The target is UPF0235 protein AUJ46_00535 from Candidatus Peregrinibacteria, or possibly one domain of it: MSPFRERLARKGSLSFTVRVHPGAKRTAIKGVMADETVKIDIAAAPEDGRANTELMRFLSREFSVPLSHVSIARGQNTRTKVIRLAM

The starting binder is an antibody Fv, a pair of heavy and light variable domains: VH: EVKLEESGGGLVQPGGSMKLSCATSGFTDDPDLYDWVRQSPEKGLEWVAEIFDKFAKYATYYAESVKGRFTISRDDSKRRVYLQMNTLRAEDTGIYYCTGLLFIEFYIDYWGQGTLVTVSA VL: DVVMTQTPLSLPVSLGNQASISCRSSQSVSNDYGNTYLHWYLQKPGQSPKLLIYKVSNRFSGVPDRFSGSGSGTDFTLKISRVEAEDLGVYFCSQWGSDSYTFGSGTKLEIK

Modelled complex:
């Protein structure tokens, strides 16, 4: 995660790929895959945008950015997403 | 000062190929994404393609109208973005802009001047 | 794809008067987490598009306060309280959602 946080801090913005697993017990980063995909468990059901809402709130807290500066750039309705953050 | 400069447009016959280039400068770091947007009198503004940087695995996305025919790419060492256009059709005619549509969220709005592509028999 | 419908397509106006431009989407632009990626651009003659308003109502840097945006769901409006000569050109709304960007067909603002 350090290269991702460093990029955000230096540039003020970051785009990265996540893979989400909805319906988990806890929302947490599970690791970074070999291809730089960030695996995230989401403690919310996938229905009615609940998983996306939880994901965005989690990333806002995790990266210390306003919630309004978190967006799902790609993959709104899929497990693999491109996320954008701004400070 | 940030600048985006498109080149490579011109006249081409239907079924032909053309490669557009966008030279970028003035960014402190390589941008995390780039887009191609085209404009025609009949269809107005149309998003064409988008490419992200290495942190998003250089992921690419295309408008349905160009999928399979166009390829977006970037070379960060040269600060260039490309659009390879194959199997061109009359409806691909327009001014092609290099930009970053999601830059808005960071108070950034930069568009090139555009390069004209004319697909005509 | 989300279709963006602008009305009117041509808007003649006297300098100093108010102008109002409508943009309607074929489906809701708001996402489930409350963000609405509805933007307005101005393209002056011979120029590239330039951002005026982002996320419905936020003025981009350097945009005069005579420009305002409003709306929700599928119905959005750009207002110019006192049209000046520099405001002439084509106005586009745009949306980002469902993994695509779409633009309205444009509204040409011109002197009556």
């Amino acid at each position: 995660m350090s290269p991702f946080r460093e990029r955000l801090a230096r540039k003020g913005s970051l785009s990265f790929t996540v893979r989400v697993h909805p319906g988990a017990k806890r929302t947490a980063i599970k690791g970074v895959m070999a291809d730089e995909t960030v695996k995230i468990d989401i403690a919310a059901a996938p229905e009615d945008g609940r998983a996306n809402t939880e994901l965005m709130r989690f990333l806002s807290r995790e990266f210390s950015v306003p919630l309004s500066h978190v967006s799902i750039a790609r993959g709104q309705n899929t497990r693999t997403k491109v996320i954008r953050l701004a400070m | 000062e940030v600048k985006l400069e498109e080149s490579g447009g011109g006249l081409v016959q239907p079924g032909g190929s053309m490669k557009l280039s966008c030279a970028t400068s003035g960014f402190t770091d390589d941008p995390d994404l780039y887009d191609w947007v085209r404009q025609s009198p009949e269809k107005g503004l149309e998003w064409v393609a988008e490419i992200f940087d290495k942190f998003a695995k250089y992921a690419t996305y295309y408008a349905e109208s160009v999928k399979g025919r166009f390829t977006i790419s970037r070379d960060d060492s040269k600060r260039r973005v490309y659009l390879q256009m194959n199997t061109l059709r009359a409806e691909d005619t327009g001014i092609y802009y290099c930009t970053g549509l999601l830059f808005i969220e960071f108070y950034i709005d930069y568009w090139g001047q555009g390069t004209l592509v004319t697909v005509s028999a | 794809d989300v279709v963006m419908t602008q009305t009117p397509l041509s808007l003649p106006v006297s300098l100093g008067n108010q102008a109002s431009i409508s943009c309607r989407s074929s489906q809701s632009v708001s996402n489930d987490y409350g963000n609405t990626y509805l933007h307005w651009y101005l393209q002056k003659p011979g120029q590239s598009p330039k951002l005026l308003i982002y996320k419905v109502s936020n003025r981009f840097s350097g945009v005069p306060d005579r420009f305002s945006g409003s709306g929700s769901g599928t119905d959005f409006t750009l207002k110019i309280s006192r049209v000046e000569a520099e405001d002439l050109g084509v106005y586009f709304c745009s949306q980002w959602g469902s993994d695509s960007y779409t633009f309205g067909s444009g509204t040409k603002l011109e002197i009556k």

Binder residues carry the prefix H: or L: for the heavy or light chain, and target residues have none. Numbering runs sequentially along each chain and follows no antibody scheme. All the structures and binding outcomes here come from a model, and none has been measured.

The site spans a target helix bearing Arg7, Arg10 and Lys11, and neighbouring strands that present Ser15, Thr17, Arg74, Val82 and Arg84. The heavy chain covers most of this surface, while the light chain reaches Met56 and the stretch from Ala73 to Gln76. Each mutant is built on, and compared with, the working design, meaning the best one so far.

## Mutant 1: L:Tyr33

The first replacement is asparagine in place of L:Tyr33, a CDR-L1 residue whose ring rests against Thr53 and Met56. The mutant is predicted to bind better and becomes the working design.

L:Asn33 hydrogen-bonds to the backbone of Val70. Nearby, L:Asn35 gains a bond to the Ser68 backbone, and H:Ile104 meets Ala86. A small amide probably suits this exposed stretch of main chain better than a bulky ring does.

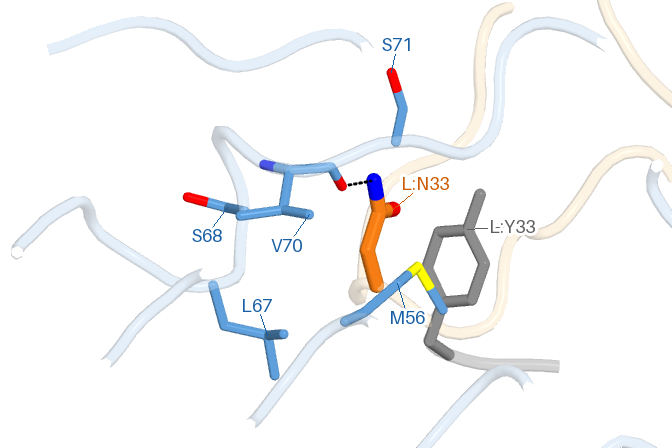
Asparagine (orange) in place of L:Tyr33 (gray, from the old binder overlaid on the new pose), with the target's Met56, Ser68 and Val70 in blue. In every panel, a dashed line is a polar contact in that particular model; the discussion ignores those that don't recur across predictions.

## Mutant 2: H:Ala56

Leucine goes in place of H:Ala56 in CDR-H2, which touches Ser15 and Phe16 and bonds through its backbone to Thr17. Predicted binding is essentially unchanged, so alanine stays.

Leucine still touches Ser15 and Phe16, but the Thr17 bond disappears and H:Phe52 loses some packing. The added bulk seems to be tolerated without bringing any net benefit.

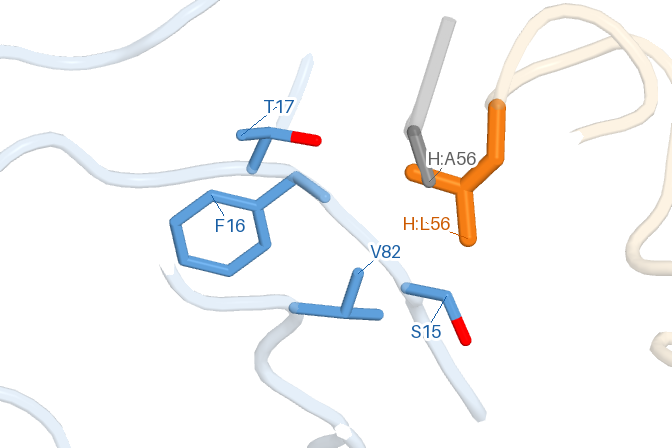
Leucine in place of H:Ala56, beside Ser15, Phe16 and Thr17.

## Mutant 3: H:Ile104

In CDR-H3, H:Ile104 lies against His69 and Ala86. With valine in its place, the mutant ranks about the same and is set aside.

Valine reaches both partners, suggesting that isoleucine's extra carbon contributes little.

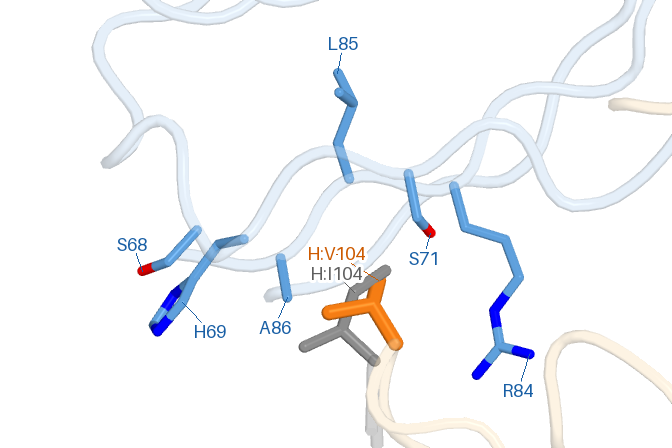
Valine in place of H:Ile104, near His69 and Ala86.

## Mutant 4: H:Phe52 and H:Ala56

This mutant combines methionine in place of H:Phe52 with lysine in place of H:Ala56. The phenylalanine spreads across Ser15, Ala73, Arg74 and Val82, and the alanine adjoins Ser15, Phe16 and Thr17. The pair is predicted to impair binding severely, and both are dropped.

Methionine retains only Val82. Lysine touches Ser15 and Val82 without the Thr17 bond, and H:Asp32 loses its salt bridge to Lys11. Either the missing ring or a positive charge introduced on a basic surface could be responsible.

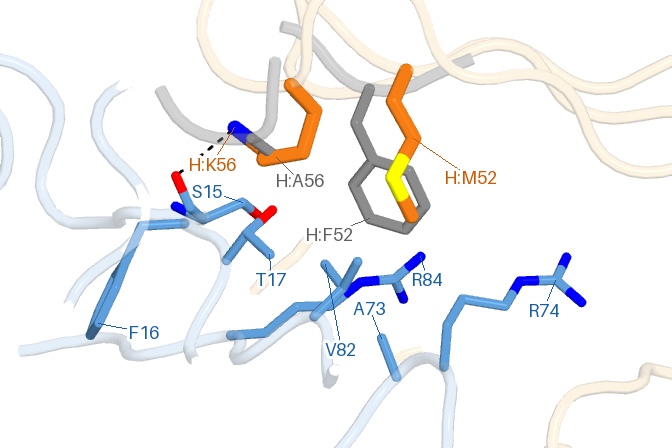
Methionine in place of H:Phe52 and lysine in place of H:Ala56, with Ser15, Thr17, Arg74 and Val82.

## Mutant 5: H:Asp53

Next comes threonine in place of H:Asp53, the CDR-H2 residue that forms a salt bridge with Arg7. This ranks far worse, and aspartate is retained.

Threonine merely grazes Ser15. H:Asp30 also loses its backbone bond to Arg7, and H:Phe55 parts from Phe4. The charge pair likely anchors this loop to the helix, a job that a neutral hydroxyl cannot take over.

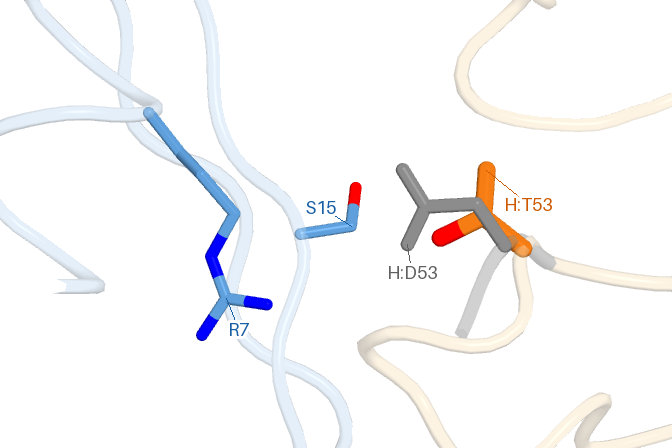
Threonine in place of H:Asp53, with Arg7 and Ser15.

## Mutant 6: H:Phe55

Glutamate is tried in place of H:Phe55, whose ring nestles among Pro3, Phe4, Arg7 and Leu14. The mutant is predicted to bind more weakly and is discarded.

Glutamate touches only Arg7 and forms no salt bridge with it. This patch appears to call for a nonpolar surface, so an arginine nearby is not enough to make an acid useful.

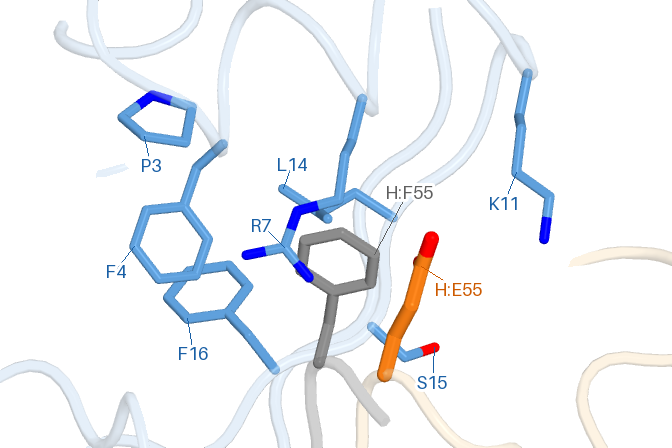
Glutamate in place of H:Phe55, near Pro3, Phe4, Arg7 and Leu14.

## Mutant 7: H:Ile104

Here threonine stands in place of H:Ile104, the neighbour of His69 and Ala86. The ranking hardly moves, and the working design keeps isoleucine.

Both contacts survive. Isoleucine, valine and threonine all branch at the beta carbon, and that shared shape may be enough here, whatever the polarity.

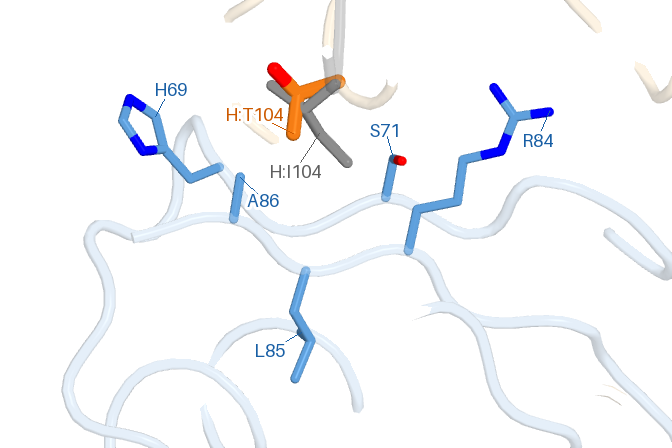
Threonine in place of H:Ile104, alongside His69 and Ala86.

## Mutant 8: H:Phe55 and L:Asn31

Tyrosine in place of H:Phe55 comes with isoleucine in place of L:Asn31. The former residue occupies the patch around Pro3, Phe4, Arg7 and Leu14, while the latter just brushes Met56. Together they are predicted to bind worse, and neither is kept.

Tyrosine holds Arg7 and Leu14 but loses Pro3 and Phe4, and isoleucine finds no lasting partner. Like glutamate, tyrosine may be too polar for the patch, although the light-chain replacement could share the blame.

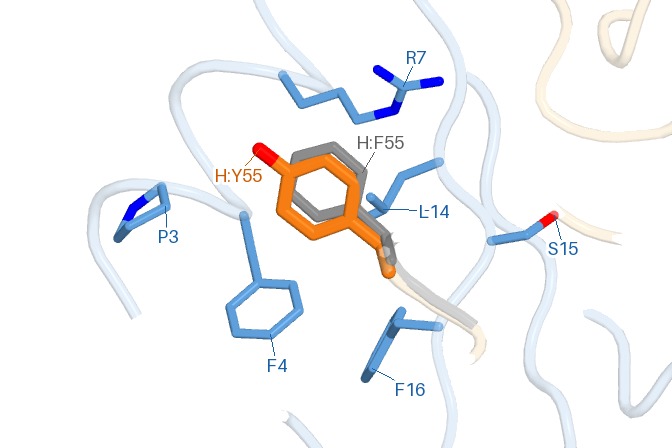
Tyrosine in place of H:Phe55, among Pro3, Phe4, Arg7 and Leu14.

## Mutant 9: H:Pro31

The replacement is leucine in place of H:Pro31, a CDR-H1 residue in glancing contact with Lys11. It leaves predicted binding much as it was and is not adopted.

Leucine makes no persistent contact, and H:Asp29 stops leaning on Lys11. Neither contact seems to carry much weight.

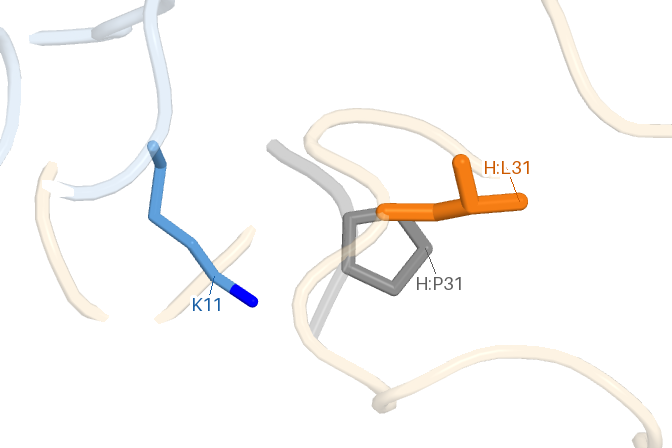
Leucine in place of H:Pro31, near Lys11.

## Mutant 10: H:Leu33 and H:Lys57

Glutamate in place of H:Leu33 is paired with serine in place of H:Lys57. The leucine lies against Arg84. The lysine touches Thr17, forms a salt bridge with Asp35 and hydrogen-bonds to Thr37. This mutant is predicted to bind much more tightly, and both replacements enter the working design.

H:Glu33 makes a salt bridge with Arg84, which also gains a hydrogen bond from L:Tyr101. H:Ser57 gives up lysine's salt bridge but bonds to Thr37 and the Asp35 backbone. Pairing the arginine with an acid is a plausible source of the gain, as is a more negative binder facing a basic site, but the two contributions cannot be separated.

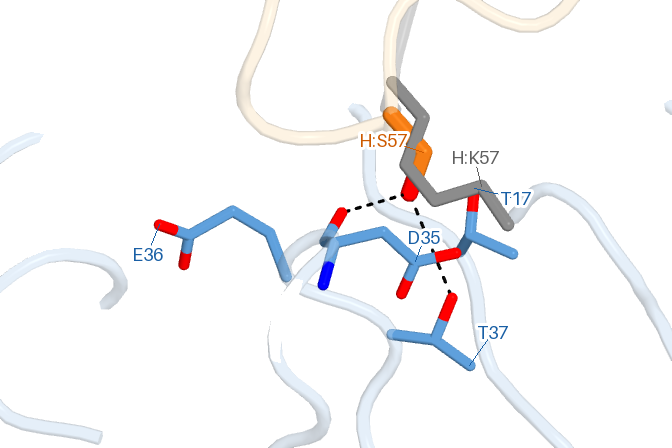
Serine in place of H:Lys57, with Thr17, Asp35 and Thr37.

## Mutant 11: H:Pro31 and L:Asp99

This mutant has arginine in place of H:Pro31, at the fringe of Lys11, and serine in place of L:Asp99. That CDR-L3 aspartate hydrogen-bonds along the target from Ala73 to Gln76. The result ranks much worse and is rejected.

Serine keeps only a backbone bond to Arg74, and its neighbour L:Ser98 lets go of Ile72 and Gln76. Arginine skims Arg7, while H:Asp32 loses its bridge to Lys11. A broken hydrogen-bond network and repulsion from the basic helix are both credible causes.

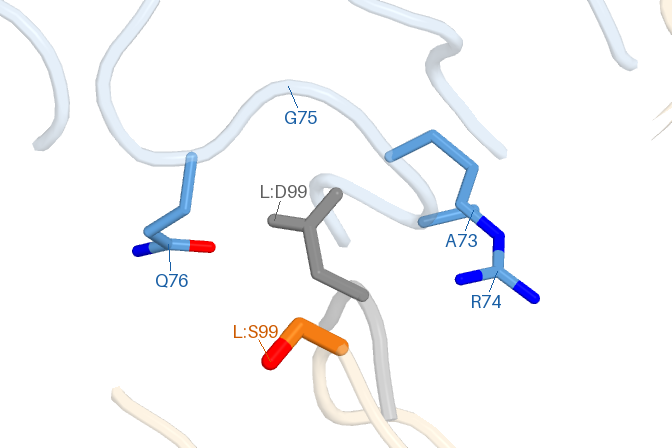
Serine in place of L:Asp99, along Ala73, Arg74, Gly75 and Gln76.

## Mutant 12: H:Phe52 and L:Asn33

Proline goes in place of H:Phe52, which now covers Ser15, Arg74 and Val82. Aspartate goes in place of L:Asn33, which now bonds to the backbones of Ser68 and Val70. Predicted binding is far weaker, so the working design stands.

Proline has no stable contact, and aspartate rests against Ser71 without either bond. Unlike asparagine, a charged aspartate side chain cannot donate hydrogen bonds to backbone carbonyls. That may explain part of the loss, but the ring is removed at the same time.

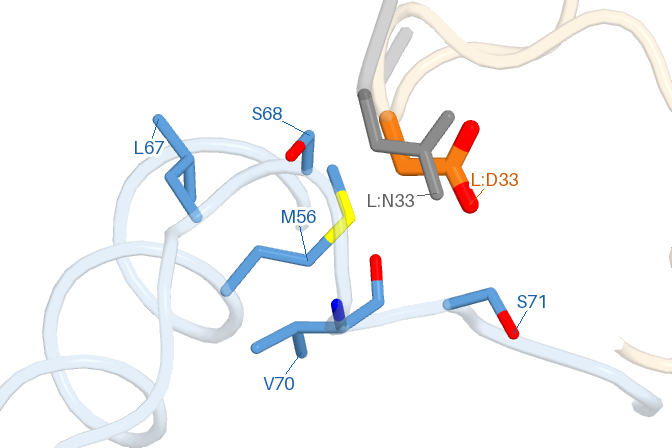
Aspartate in place of L:Asn33, near Ser68, Val70 and Ser71.

## Mutant 13: H:Leu102

Histidine is tested in place of H:Leu102, a CDR-H3 residue that has no consistent target contact in the working design. The replacement is predicted to improve binding and is carried forward.

Histidine makes no consistent contact either, so the contacts do not explain the gain. An effect on the loop's shape is only a guess.

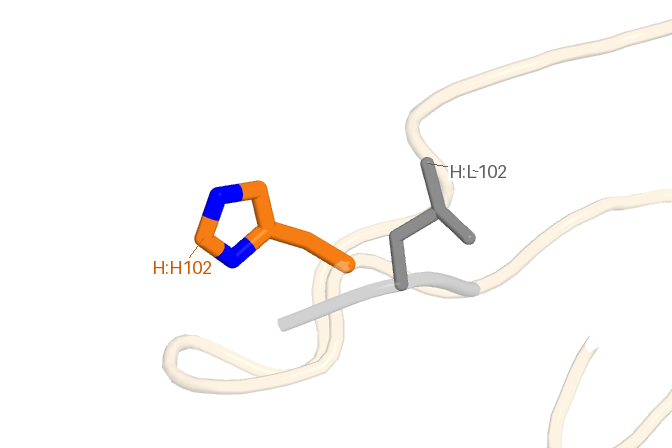
Histidine in place of H:Leu102, with the old binder overlaid on the new pose and no target residue close enough to draw.

## Mutant 14: H:Ser57 and L:Asn33

Asparagine in place of H:Ser57 accompanies aspartate in place of L:Asn33. Both original residues bond to target backbone, the serine at Asp35 and the asparagine at Ser68 and Val70. The mutant is predicted to bind far worse and goes no further.

H:Asn57 scarcely reaches Asp35, L:Asp33 touches Met56 instead of making its bonds, and H:Glu50 loses a salt bridge to Arg84. The repeated loss of backbone bonds casts suspicion on aspartate, though it is never tested alone.

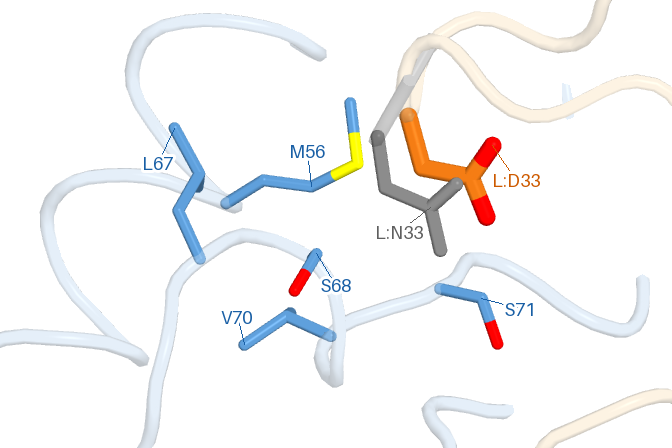
Aspartate in place of L:Asn33, with Met56, Ser68 and Val70.

## Mutant 15: L:Asn33 and L:Tyr101

Tyrosine returns in place of L:Asn33, the partner of Ser68 and Val70. Threonine goes in place of L:Tyr101, which lies against Arg74 and hydrogen-bonds to Arg84. This combination ranks far below the working design and is dropped.

L:Tyr33 settles against Met56 and Leu67 without the backbone bonds, and threonine appears too short to reach either arginine. Mutant 1 suggests that restoring tyrosine accounts for some of the loss, leaving threonine's share uncertain.

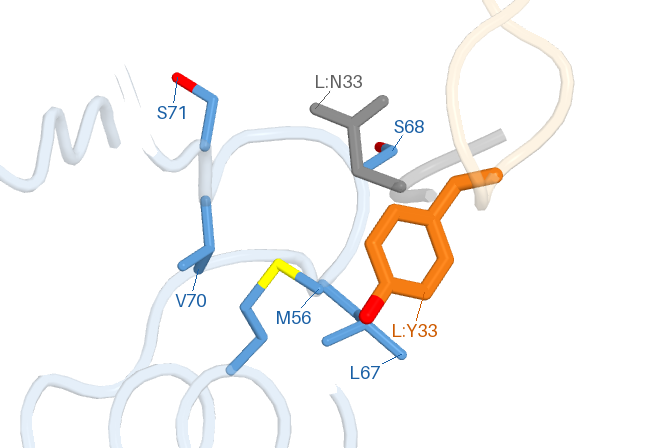
Tyrosine in place of L:Asn33, beside Met56, Leu67, Ser68 and Val70.

## Mutant 16: H:Glu33

Arginine in place of H:Glu33 reverses the charge of a residue salt-bridged to Arg84. It is predicted to impair binding greatly, and glutamate remains.

The arginine finds no stable partner, and both H:Glu50 and L:Tyr101 lose their bonds to Arg84. Repulsion between like charges probably disrupts the whole cluster.

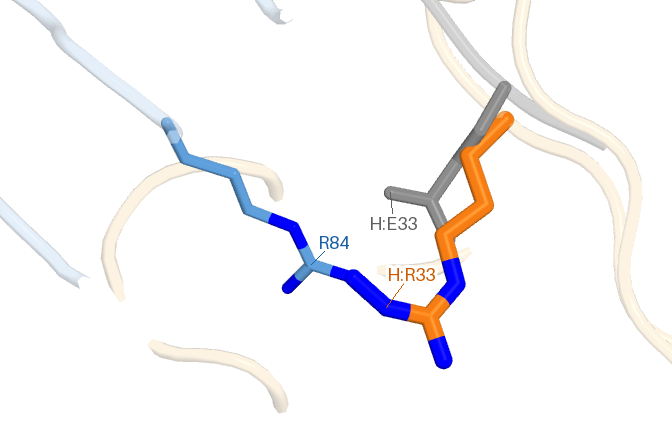
Arginine in place of H:Glu33, facing Arg84.

## Mutant 17: H:Glu33 and L:Asn33

Serine in place of H:Glu33, the partner of Arg84, is combined with tyrosine in place of L:Asn33, which bonds to Ser68 and Val70. The mutant is predicted to bind much more weakly, and neither replacement is retained.

Serine offers Arg84 a hydrogen bond but no countercharge. Tyrosine shifts to Met56, while L:Asn35 and L:Asp99 lose their bonds to the backbones of Ser68 and Ala73, respectively. Both replacements may contribute, since each removes an interaction gained earlier.

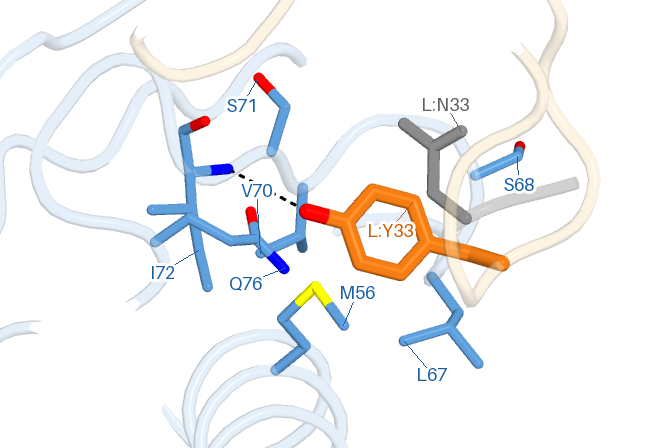
Tyrosine in place of L:Asn33, near Met56, Ser68 and Val70.

## Mutant 18: H:Asp30 and H:Lys54

Asparagine goes in place of H:Asp30, whose backbone bonds to Arg7, and phenylalanine in place of H:Lys54, which lightly touches Glu36. The mutant ranks level with the working design, which stays as it is.

H:Asn30 keeps the backbone bond and adds one to Lys11, while H:Phe54 rests against Glu36. Main-chain bonds need no particular side chain, which may explain the tolerance at H:Asp30.

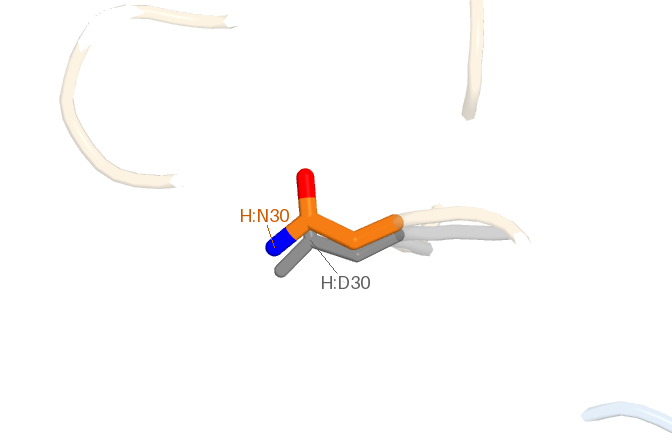
Asparagine in place of H:Asp30, with no target residue near enough to be drawn.

## What the predictions favor

The best design overall is mutant 13, which carries L:Asn33, H:Glu33, H:Ser57 and H:His102: VH: EVKLEESGGGLVQPGGSMKLSCATSGFTDDPDEYDWVRQSPEKGLEWVAEIFDKFASYATYYAESVKGRFTISRDDSKRRVYLQMNTLRAEDTGIYYCTGLHFIEFYIDYWGQGTLVTVSA VL: DVVMTQTPLSLPVSLGNQASISCRSSQSVSNDNGNTYLHWYLQKPGQSPKLLIYKVSNRFSGVPDRFSGSGSGTDFTLKISRVEAEDLGVYFCSQWGSDSYTFGSGTKLEIK

It ranks far better than the starting antibody, and its interface is modelled with confidence.

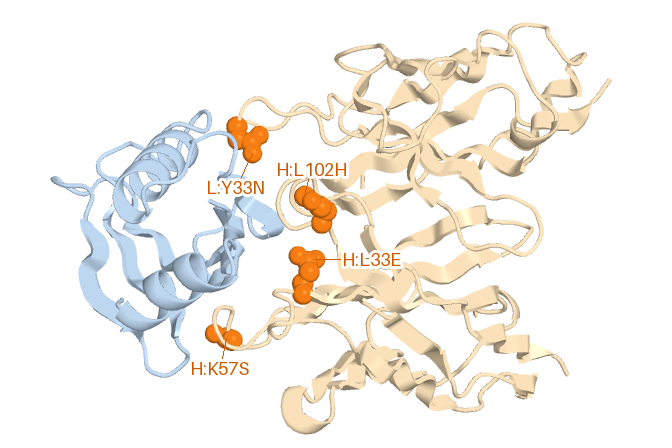
The final complex, with the target in pale blue, the binder in pale orange and the side chains that differ from the start as orange spheres.

Above all, the predictions favor acids that meet the target's arginines: H:Asp53 at Arg7 and H:Glu33 at Arg84. H:Asp29, H:Asp32 and H:Glu50 add further salt bridges, though they are never varied. Nonpolar rings suit two spots, with H:Phe55 against Pro3, Phe4 and Leu14 and, on less direct evidence, H:Phe52 over Ser15 and Val82.

Exposed target backbone is best served by compact polar side chains. The clearest case is L:Asn33 at Ser68 and Val70. Support for L:Asp99 along Ala73 to Gln76, H:Ser57 at Asp35 and L:Tyr101 between Arg74 and Arg84 comes only from paired replacements. H:His102 is favored for no evident reason, and H:Ile104 can give way to smaller branched residues.

The changes to avoid are a positive charge facing Arg84, loss of the acid at Arg7, polar substitutes for H:Phe55, and a ring or probably an acid where L:Asn33 meets the target's backbone.